# Recognition of a putative beta-lactamase by a minibinder

The surface covered by the binder was largely helical, with aromatic side chains lying between a basic patch and a stretch of mixed charge. It belonged to a putative beta-lactamase from Xenorhabdus bovienii, possibly a single domain of that protein, and its partner was an 88-residue minibinder. All structures and effects described here were computed predictions about the interface, and none was measured.

Target sequence: MPQDYQKAMEWYLKASKQGLSTAQNNIGILYRKGRGVPQNYQKAMEWYLKAAKVGNAVGMFNVGYLYQTGLGVEKDEQKALEWYQKAAEADKNFTEAAFAVKKLTKKLNREKASGASKNAGK

Starting binder sequence: DRRERRERRLIRYLRRALAVLIRALRRARRSGSAVTFSFGGRTYNLSPNRIEDAIARILQDPGLSSRVRVALLQFVEKLGLNYGEFFF

A model of the two together, with the target as the first chain:
């Protein structure tokens, strides 16, 4: 079962050639976790973007996650929020994306308010 | 009511499972190897990857309502983790 990550990659690559965005997202996960292939966050981003470009909400979420954490790309929480918002819009039942949007929006608003307060004190 | 009480009990149970798994995951990551832990009267010996998969299966169980799922996501973040790291 867990020893078949290389076989899973073979099947996902075949499905990806047929246009299946779920397979593209799953290839990205294998690269993010280093399962069956050496871990590579930049390749994970490439595969997530392939899924996202055809409307896959999970792929959009995973792009946002990489921006939020700075894995394979420079950390950018505003870009992460934008991608999480795209994911939530693409799938209205995507609880994890909606939660990420809520949490990150609140965090960024607090940081703006805190920065404005500090500057006003000068 | 009865559905809400059932969901509260489920949330408590799943949060307990997540807490055990997350503690085990931290031990496994520190050692780089499988670790032994117990839950529900059973003993497990799992690698970091297997523990991550167990956490992911709980968080992404399609049988959970949105309310239960949000409660679990909040709990994982309270324990200091980004739940996105477990997402499939």
């Amino acid at each position: 079962m867990p020893q078949d990550y290389q076989k899973a990659m073979e099947w996902y690559l075949k499905a990806s050639k047929q246009g299946l965005s779920t397979a593209q997202n799953n290839i990205g996960i294998l690269y993010r976790k280093g399962r069956g292939v050496p871990q590579n966050y930049q390749k994970a981003m490439e595969w997530y973007l392939k899924a996202a470009k055809v409307g896959n909400a999970v792929g959009m979420f995973n792009v946002g996650y990489l921006y939020q954490t700075g894995l394979g790309v420079e950390k950018d929480e505003q870009k992460a929020l934008e991608w999480y918002q795209k994911a939530a819009e693409a799938d209205k039942n995507f609880t994890e994306a909606a939660f990420a949007v809520k949490k990150l929006t609140k965090k960024l608003n607090r940081e703006k308010a805190s920065g404005a307060s500090k500057n006003a004190g000068k | 009511d009865r559905r809400e009480r059932r969901e509260r009990r489920l949330i408590r149970y799943l949060r307990r499972a997540l807490a055990v798994l997350i503690r085990a995951l931290r031990r496994a990551r520190r050692s780089g190897s499988a670790v032994t832990f117990s839950f529900g009267g059973r003993t497990y010996n799992l690698s970091p990857n297997r523990i991550e998969d167990a956490i992911a299966r709980i968080l992404q169980d399609p049988g959970l309502s949105s309310r239960v799922r949000v409660a679990l996501l909040q709990f994982v973040e309270k324990l200091g983790l980004n739940y996105g790291e477990f997402f499939f």

The binder's second helix faced target K33 and R35, its third helix lay against T95, E96, F99 and K103, and its C-terminal loop crossed F61 and Y65. Each candidate was compared with the parent sequence, the best design up to that point. Replacements always refer to the binder.

## The C-terminal loop and neighboring helices

With G84Y, the binder likely ranked far below the parent sequence. The loop glycine had only grazed target R32, F61 and Y65, and with tyrosine there, no reliable binding arrangement emerged. Glycine takes little room and allows unusual backbone angles, and the loop may have needed either property.

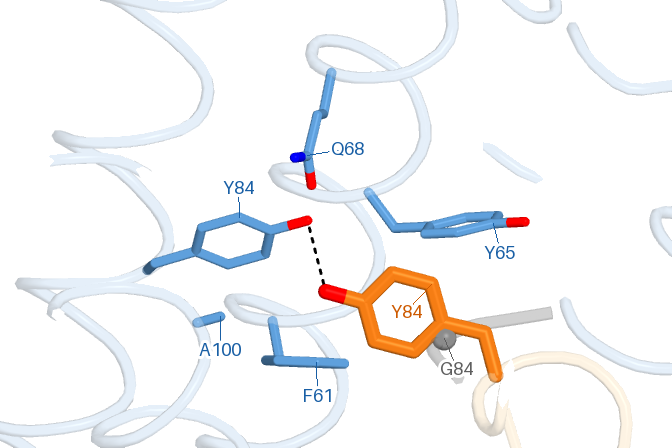
G84Y is shown near target F61, Y65 and A100, with the old side chain gray, the new one orange and target residues blue. These views use one predicted model apiece and draw its polar contacts as dashes; the text counts only contacts that most of the models share.

Benchmarked against the parent sequence, R69I+V70I+G84P+F87Y ranked far lower for predicted binding. On the third helix, R69 had formed a salt bridge with target E96 and V70 had rested on F99, while loop residue F87 had lain against V58, F61, F94 and E96. The candidate could not be placed with confidence. Isoleucine cannot keep a salt bridge and proline restricts the backbone, but the individual effects were inseparable.

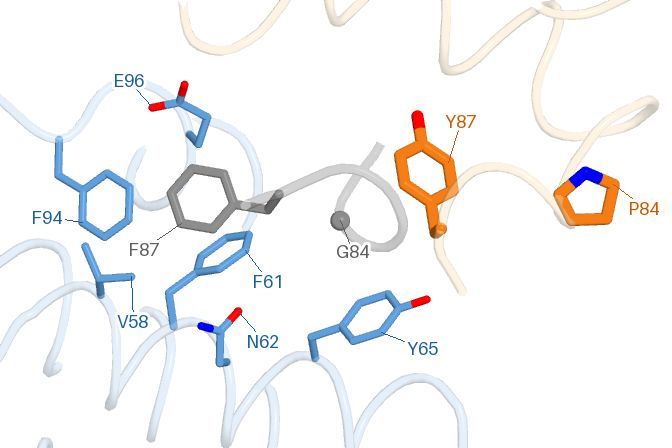
G84P and F87Y are overlaid on the earlier pose, near target V58, F61, Y65 and F94.

When L73Y+K78E+Y83P+F87V was made, predicted binding fell steeply, and no dependable complex was found. L73 had rested against target E96 and F99, whereas K78 had no lasting contact. Y83 had packed against target F61, E96 and F99 and hydrogen-bonded to the backbone of E96 and A100. Proline offers neither its ring nor its hydroxyl, although the accompanying replacements could also have contributed.

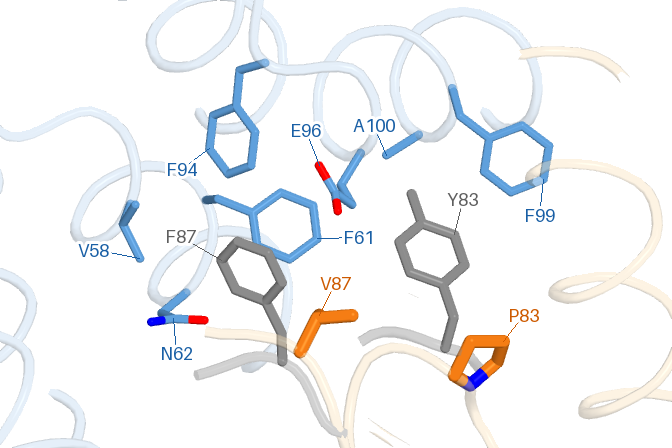
Y83P and F87V are shown beside target V58, F61, E96 and F99.

In the model, binding after E52T+L73V+Y83D+F88R moved sharply downward, again without a credible pose. E52, on the second helix, had paired with target K33 and R35, and the terminal F88 had touched I29. Threonine removed the negative charge, and aspartate at 83 would have faced aromatic rings and the like-charged target E96. Either was a plausible liability.

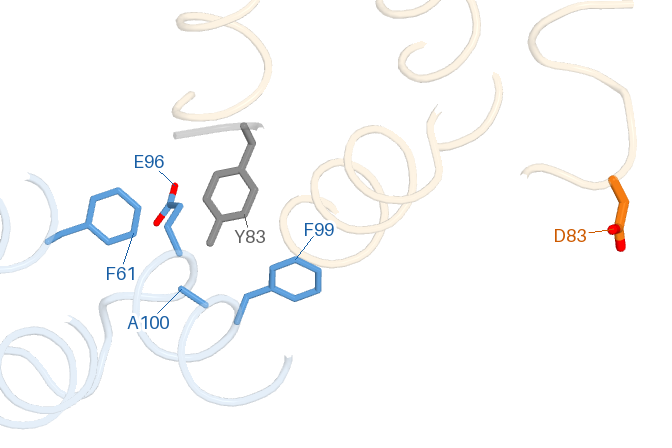
Y83D is overlaid on the earlier pose, among target F61, E96, F99 and A100.

## The periphery and the end of the chain

With D61N, the binder likely ranked above the parent sequence, and the replacement was carried forward. Neither aspartate nor asparagine made a steady target contact from this loop position. Exchanging a carboxylate for an amide may have altered the loop's conformation, but the contacts did not explain the gain.

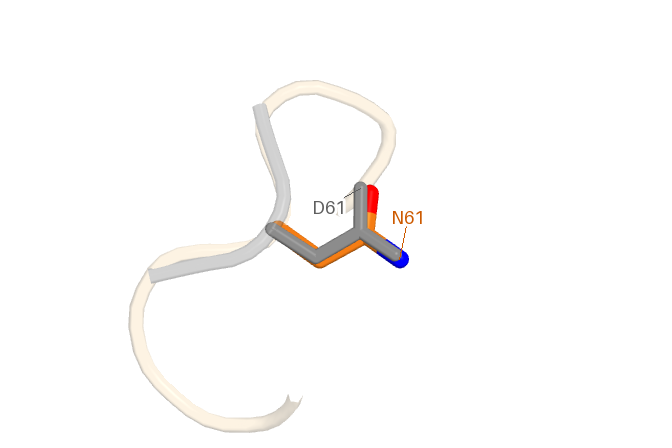
D61N is shown with no target residue close enough to be drawn.

Set against the new parent sequence, R69Y+E77Q+G84R+F88V ranked far lower for predicted binding and had no well-defined placement. The replacements removed the charges through which R69 had paired with target E96 and E77 with target K103. They also put a long cation in place of the loop glycine and shrank residue 88, which had touched target I29 and K33. No single cause could be assigned.

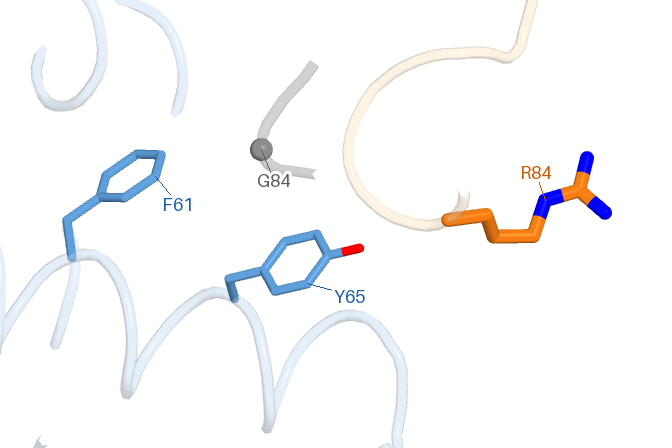
G84R is overlaid on the earlier pose, beside target F61 and Y65.

When F88R was made alone, predicted binding stayed about level, and the parent sequence was retained. The phenyl ring's packing against target I29 and K33 gave way to an arginine lying near the like-charged R35. That this cost so little suggested that the terminal ring had contributed little.

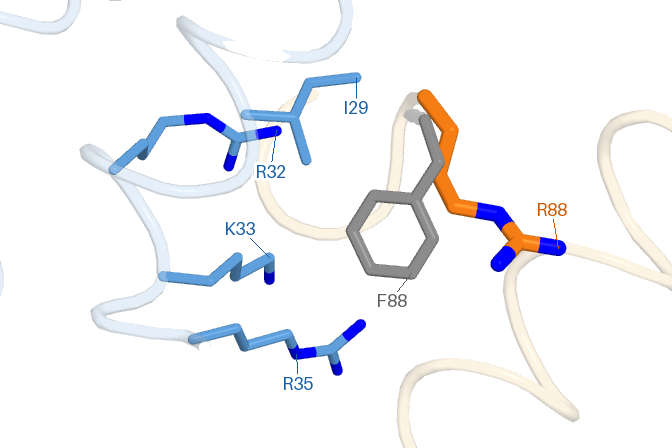
F88R is shown near target I29, R32, K33 and R35.

According to the model, binding after G84W+F87M moved far downward. Tryptophan reached the target's F61, Y65, Y84 and A100, while methionine kept only the contact with E96. Binder F88 took over F87's packing on target V58 and F94 and its backbone hydrogen bond to R32. Meanwhile, binder N82 lost target Y65, Y83 lost F61, and E85 lost its backbone bond to R32. The new packing apparently came at the price of a rearranged loop.

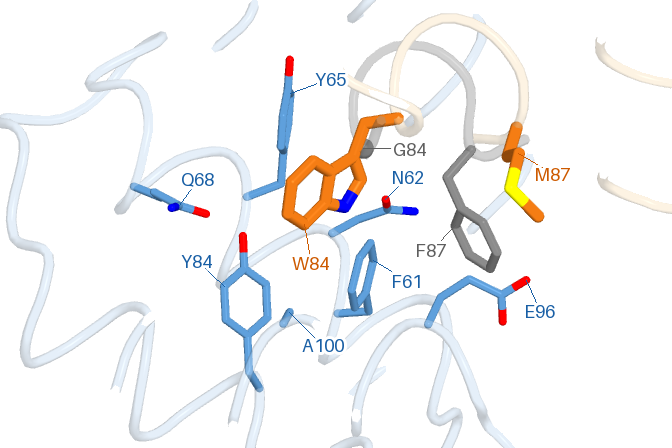
G84W and F87M are shown among target F61, Y65, Y84 and E96.

## The basic patch and the aromatic surface

With E52Q, the binder likely ranked far below the parent sequence. Glutamate had formed salt bridges with target K33 and R35, whereas glutamine held no lasting contact. Because the two side chains are nearly the same size, the result pointed to the negative charge as the feature this patch required.

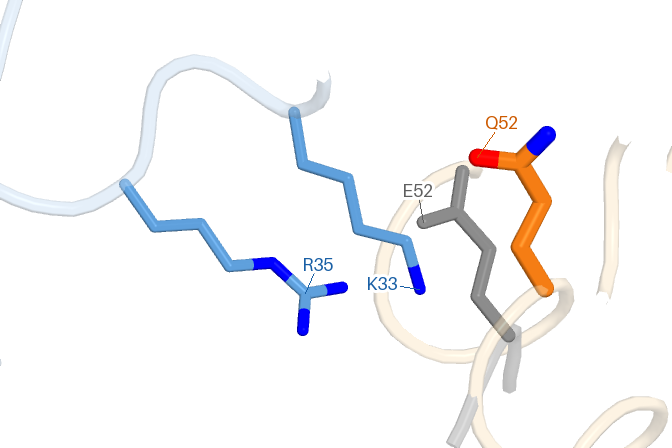
E52Q is shown opposite target K33 and R35.

Compared with the parent sequence, E52D+R69Q+Q74R+Y83L ranked far lower for predicted binding, and its position on the target was uncertain. Aspartate kept the charge at 52 with a shorter reach, glutamine could not form R69's salt bridge, and arginine replaced a residue lying on target F99. Leucine was hydrophobic but lacked the hydrogen-bonding hydroxyl of Y83. The loss could not be divided among them.

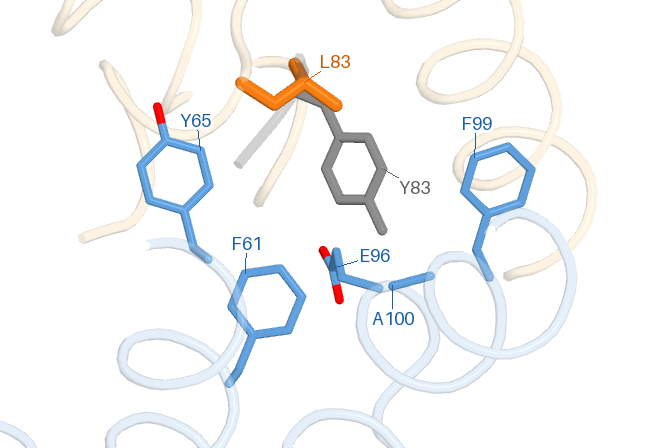
Y83L is overlaid on the earlier pose, near target F61, Y65, E96 and F99.

When F88Q was made, predicted binding rose, and the candidate became the parent sequence. Where phenylalanine had packed against target I29 and K33, glutamine only brushed N25, I29, K33 and R35. A neutral, polar side chain may have suited this basic edge better than a hydrophobic ring, while avoiding the like charge that arginine had brought.

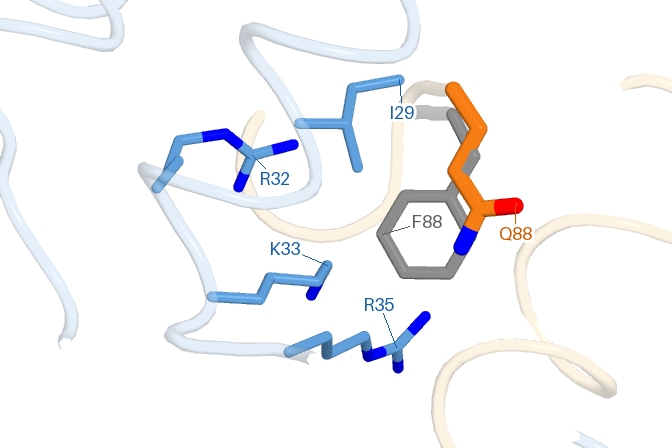
F88Q is shown beside target I29, R32, K33 and R35.

Modelled binding after R50E+L73Y+K78E+F87A moved upward, and the whole set was carried forward. Y73 kept leucine's packing against target E96 and F99, extended it to T95 and added a hydrogen bond to E96. A87 retained only the contact with target F61, and positions 50 and 78 had no steady contact before or after. Elsewhere, binder N49 gained a hydrogen bond to target Y5, E77 shifted its packing from F99 to K103, and N82 lost its bond to Q68.

Tyrosine's added contacts and a more negative binder facing a basic target were both plausible benefits, though neither was isolated. The large ring at 87 was evidently dispensable in this setting.

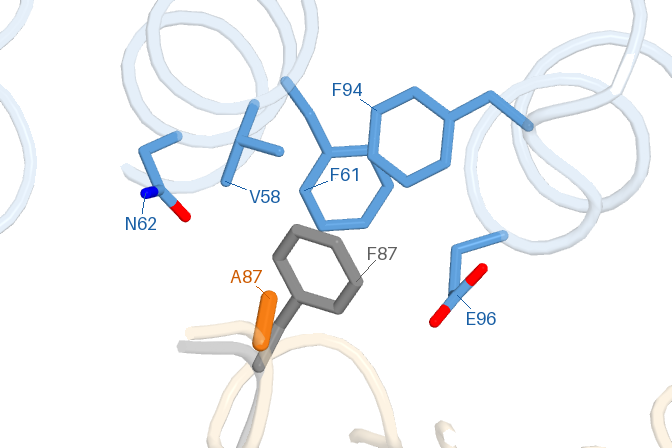
F87A is shown near target V58, F61, F94 and E96.

With Y83P alone, the binder likely ranked far below the parent sequence and had no trustworthy pose. The replacement removed the ring lying against target F61, E96 and F99 and the hydroxyl available to the target backbone, while also constraining the loop. This suggested that Y83P could have accounted for the earlier loss with L73Y+K78E+Y83P+F87V, particularly as L73Y and K78E had since appeared in an improved design.

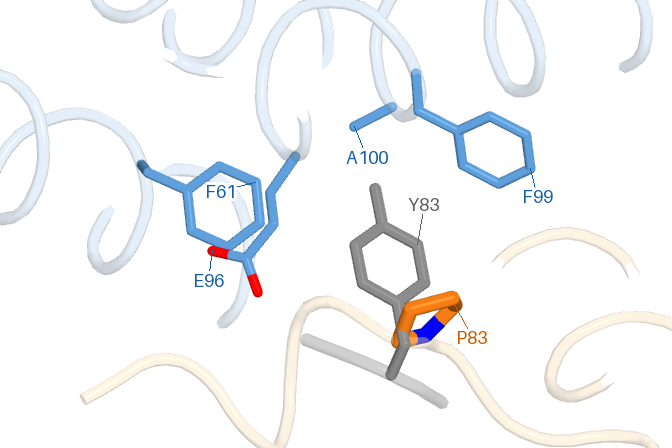
Y83P is shown among target F61, E96, F99 and A100.

## The scaffold and the third helix

Benchmarked against the parent sequence, E7D ranked about equally for predicted binding and was not kept. This position on the first helix had no persistent target contact with either acid, so shortening the side chain while preserving its charge appeared to matter little.

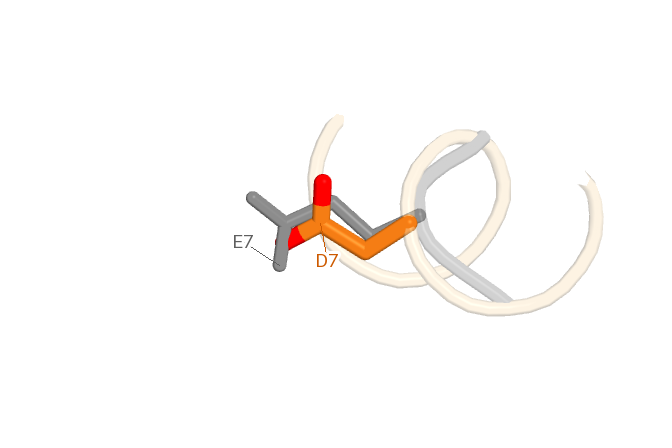
E7D is shown with no target residue within drawing distance.

When V76T was made, predicted binding dropped steeply, and no convincing complex remained. V76 had made no steady target contact, so lost contacts were not the explanation. It lay on the third helix between Y73 and E77, however, and exchanging a methyl for a hydroxyl may have disturbed the packing that held this helix in place.

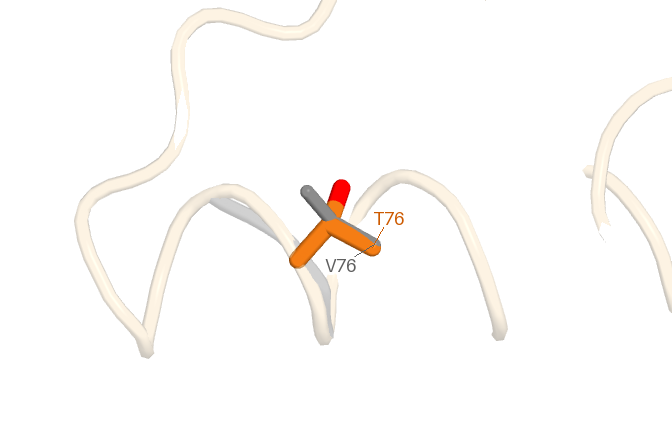
V76T is overlaid on the earlier pose, with no target residue near enough to be drawn.

In the model, binding after N45H moved neither up nor down appreciably, and the parent sequence stood. Neither asparagine nor histidine engaged the target from this site on the second strand, consistent with a position tolerant of either polar residue.

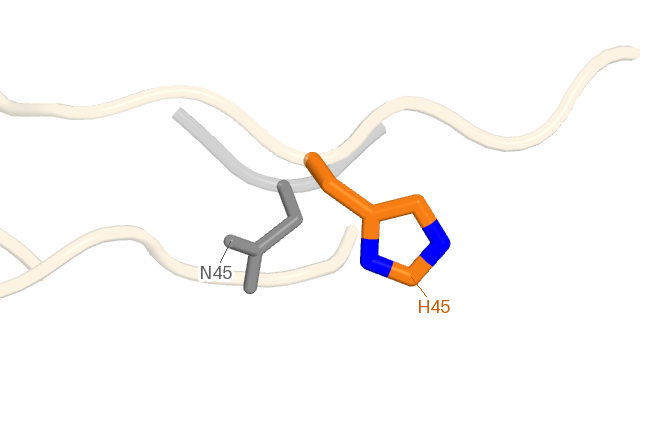
N45H is shown without target residues, none being close enough.

With L14Y+R69K, the binder likely ranked above the parent sequence, and both replacements were kept. Position 14, on the first helix, had no steady target contact before or after. R69 no longer paired with target E96 in this parent sequence, and lysine simply preserved its packing against T95. The contacts neither explained the gain nor showed which replacement produced it.

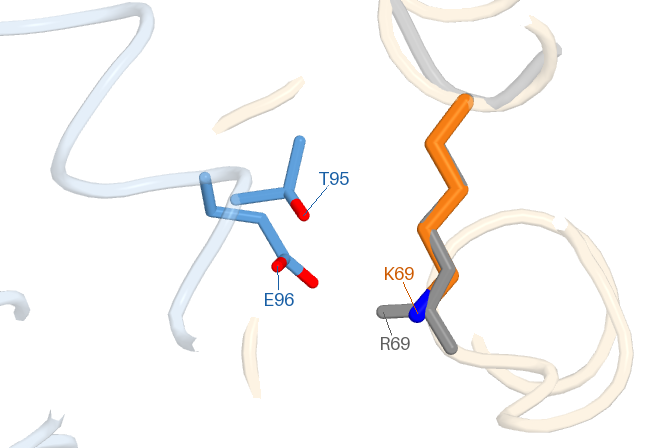
R69K is shown beside target T95 and E96.

## The interface as a whole

This last candidate was the best overall, combining L14Y+R50E+D61N+R69K+L73Y+K78E+F87A+F88Q. It ranked far above the starting design for predicted binding, with a confidently modelled interface.

Final binder sequence: DRRERRERRLIRYYRRALAVLIRALRRARRSGSAVTFSFGGRTYNLSPNEIEDAIARILQNPGLSSRVKVALYQFVEELGLNYGEFAQ

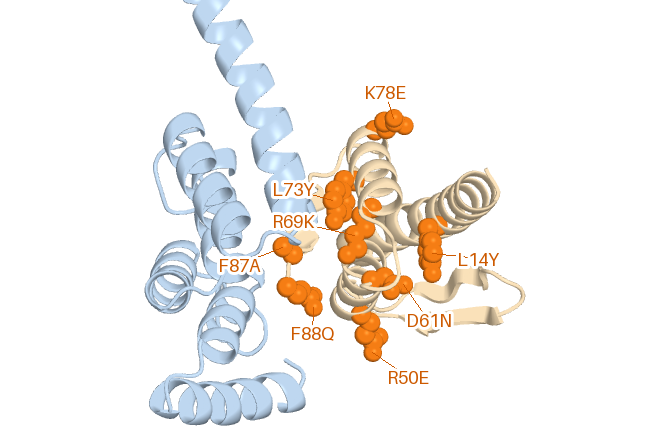
The final complex is shown with the target pale blue, the binder pale orange and the side chains that differ from the start as orange spheres.

The predictions favored a binder that met target K33 and R35 with glutamate at 52, accompanied by D53 and N49, and that set tyrosine at 83 against target F61, E96 and F99, within hydrogen-bonding reach of the backbone. On the third helix, the best design used K69 against target T95, V70 and Q74 against F99, Y73 for packing and a hydrogen bond to E96, and an acid at 77 opposite K103. These choices were not tested singly. At the end of the chain, alanine sufficed at 87 and neutral, polar glutamine was preferred at 88.

The predictions argued against neutralizing E52, putting proline at 83 or making V76 polar. They also favored keeping glycine at 84, since every candidate with a larger residue there fared far worse, even when that residue made new contacts.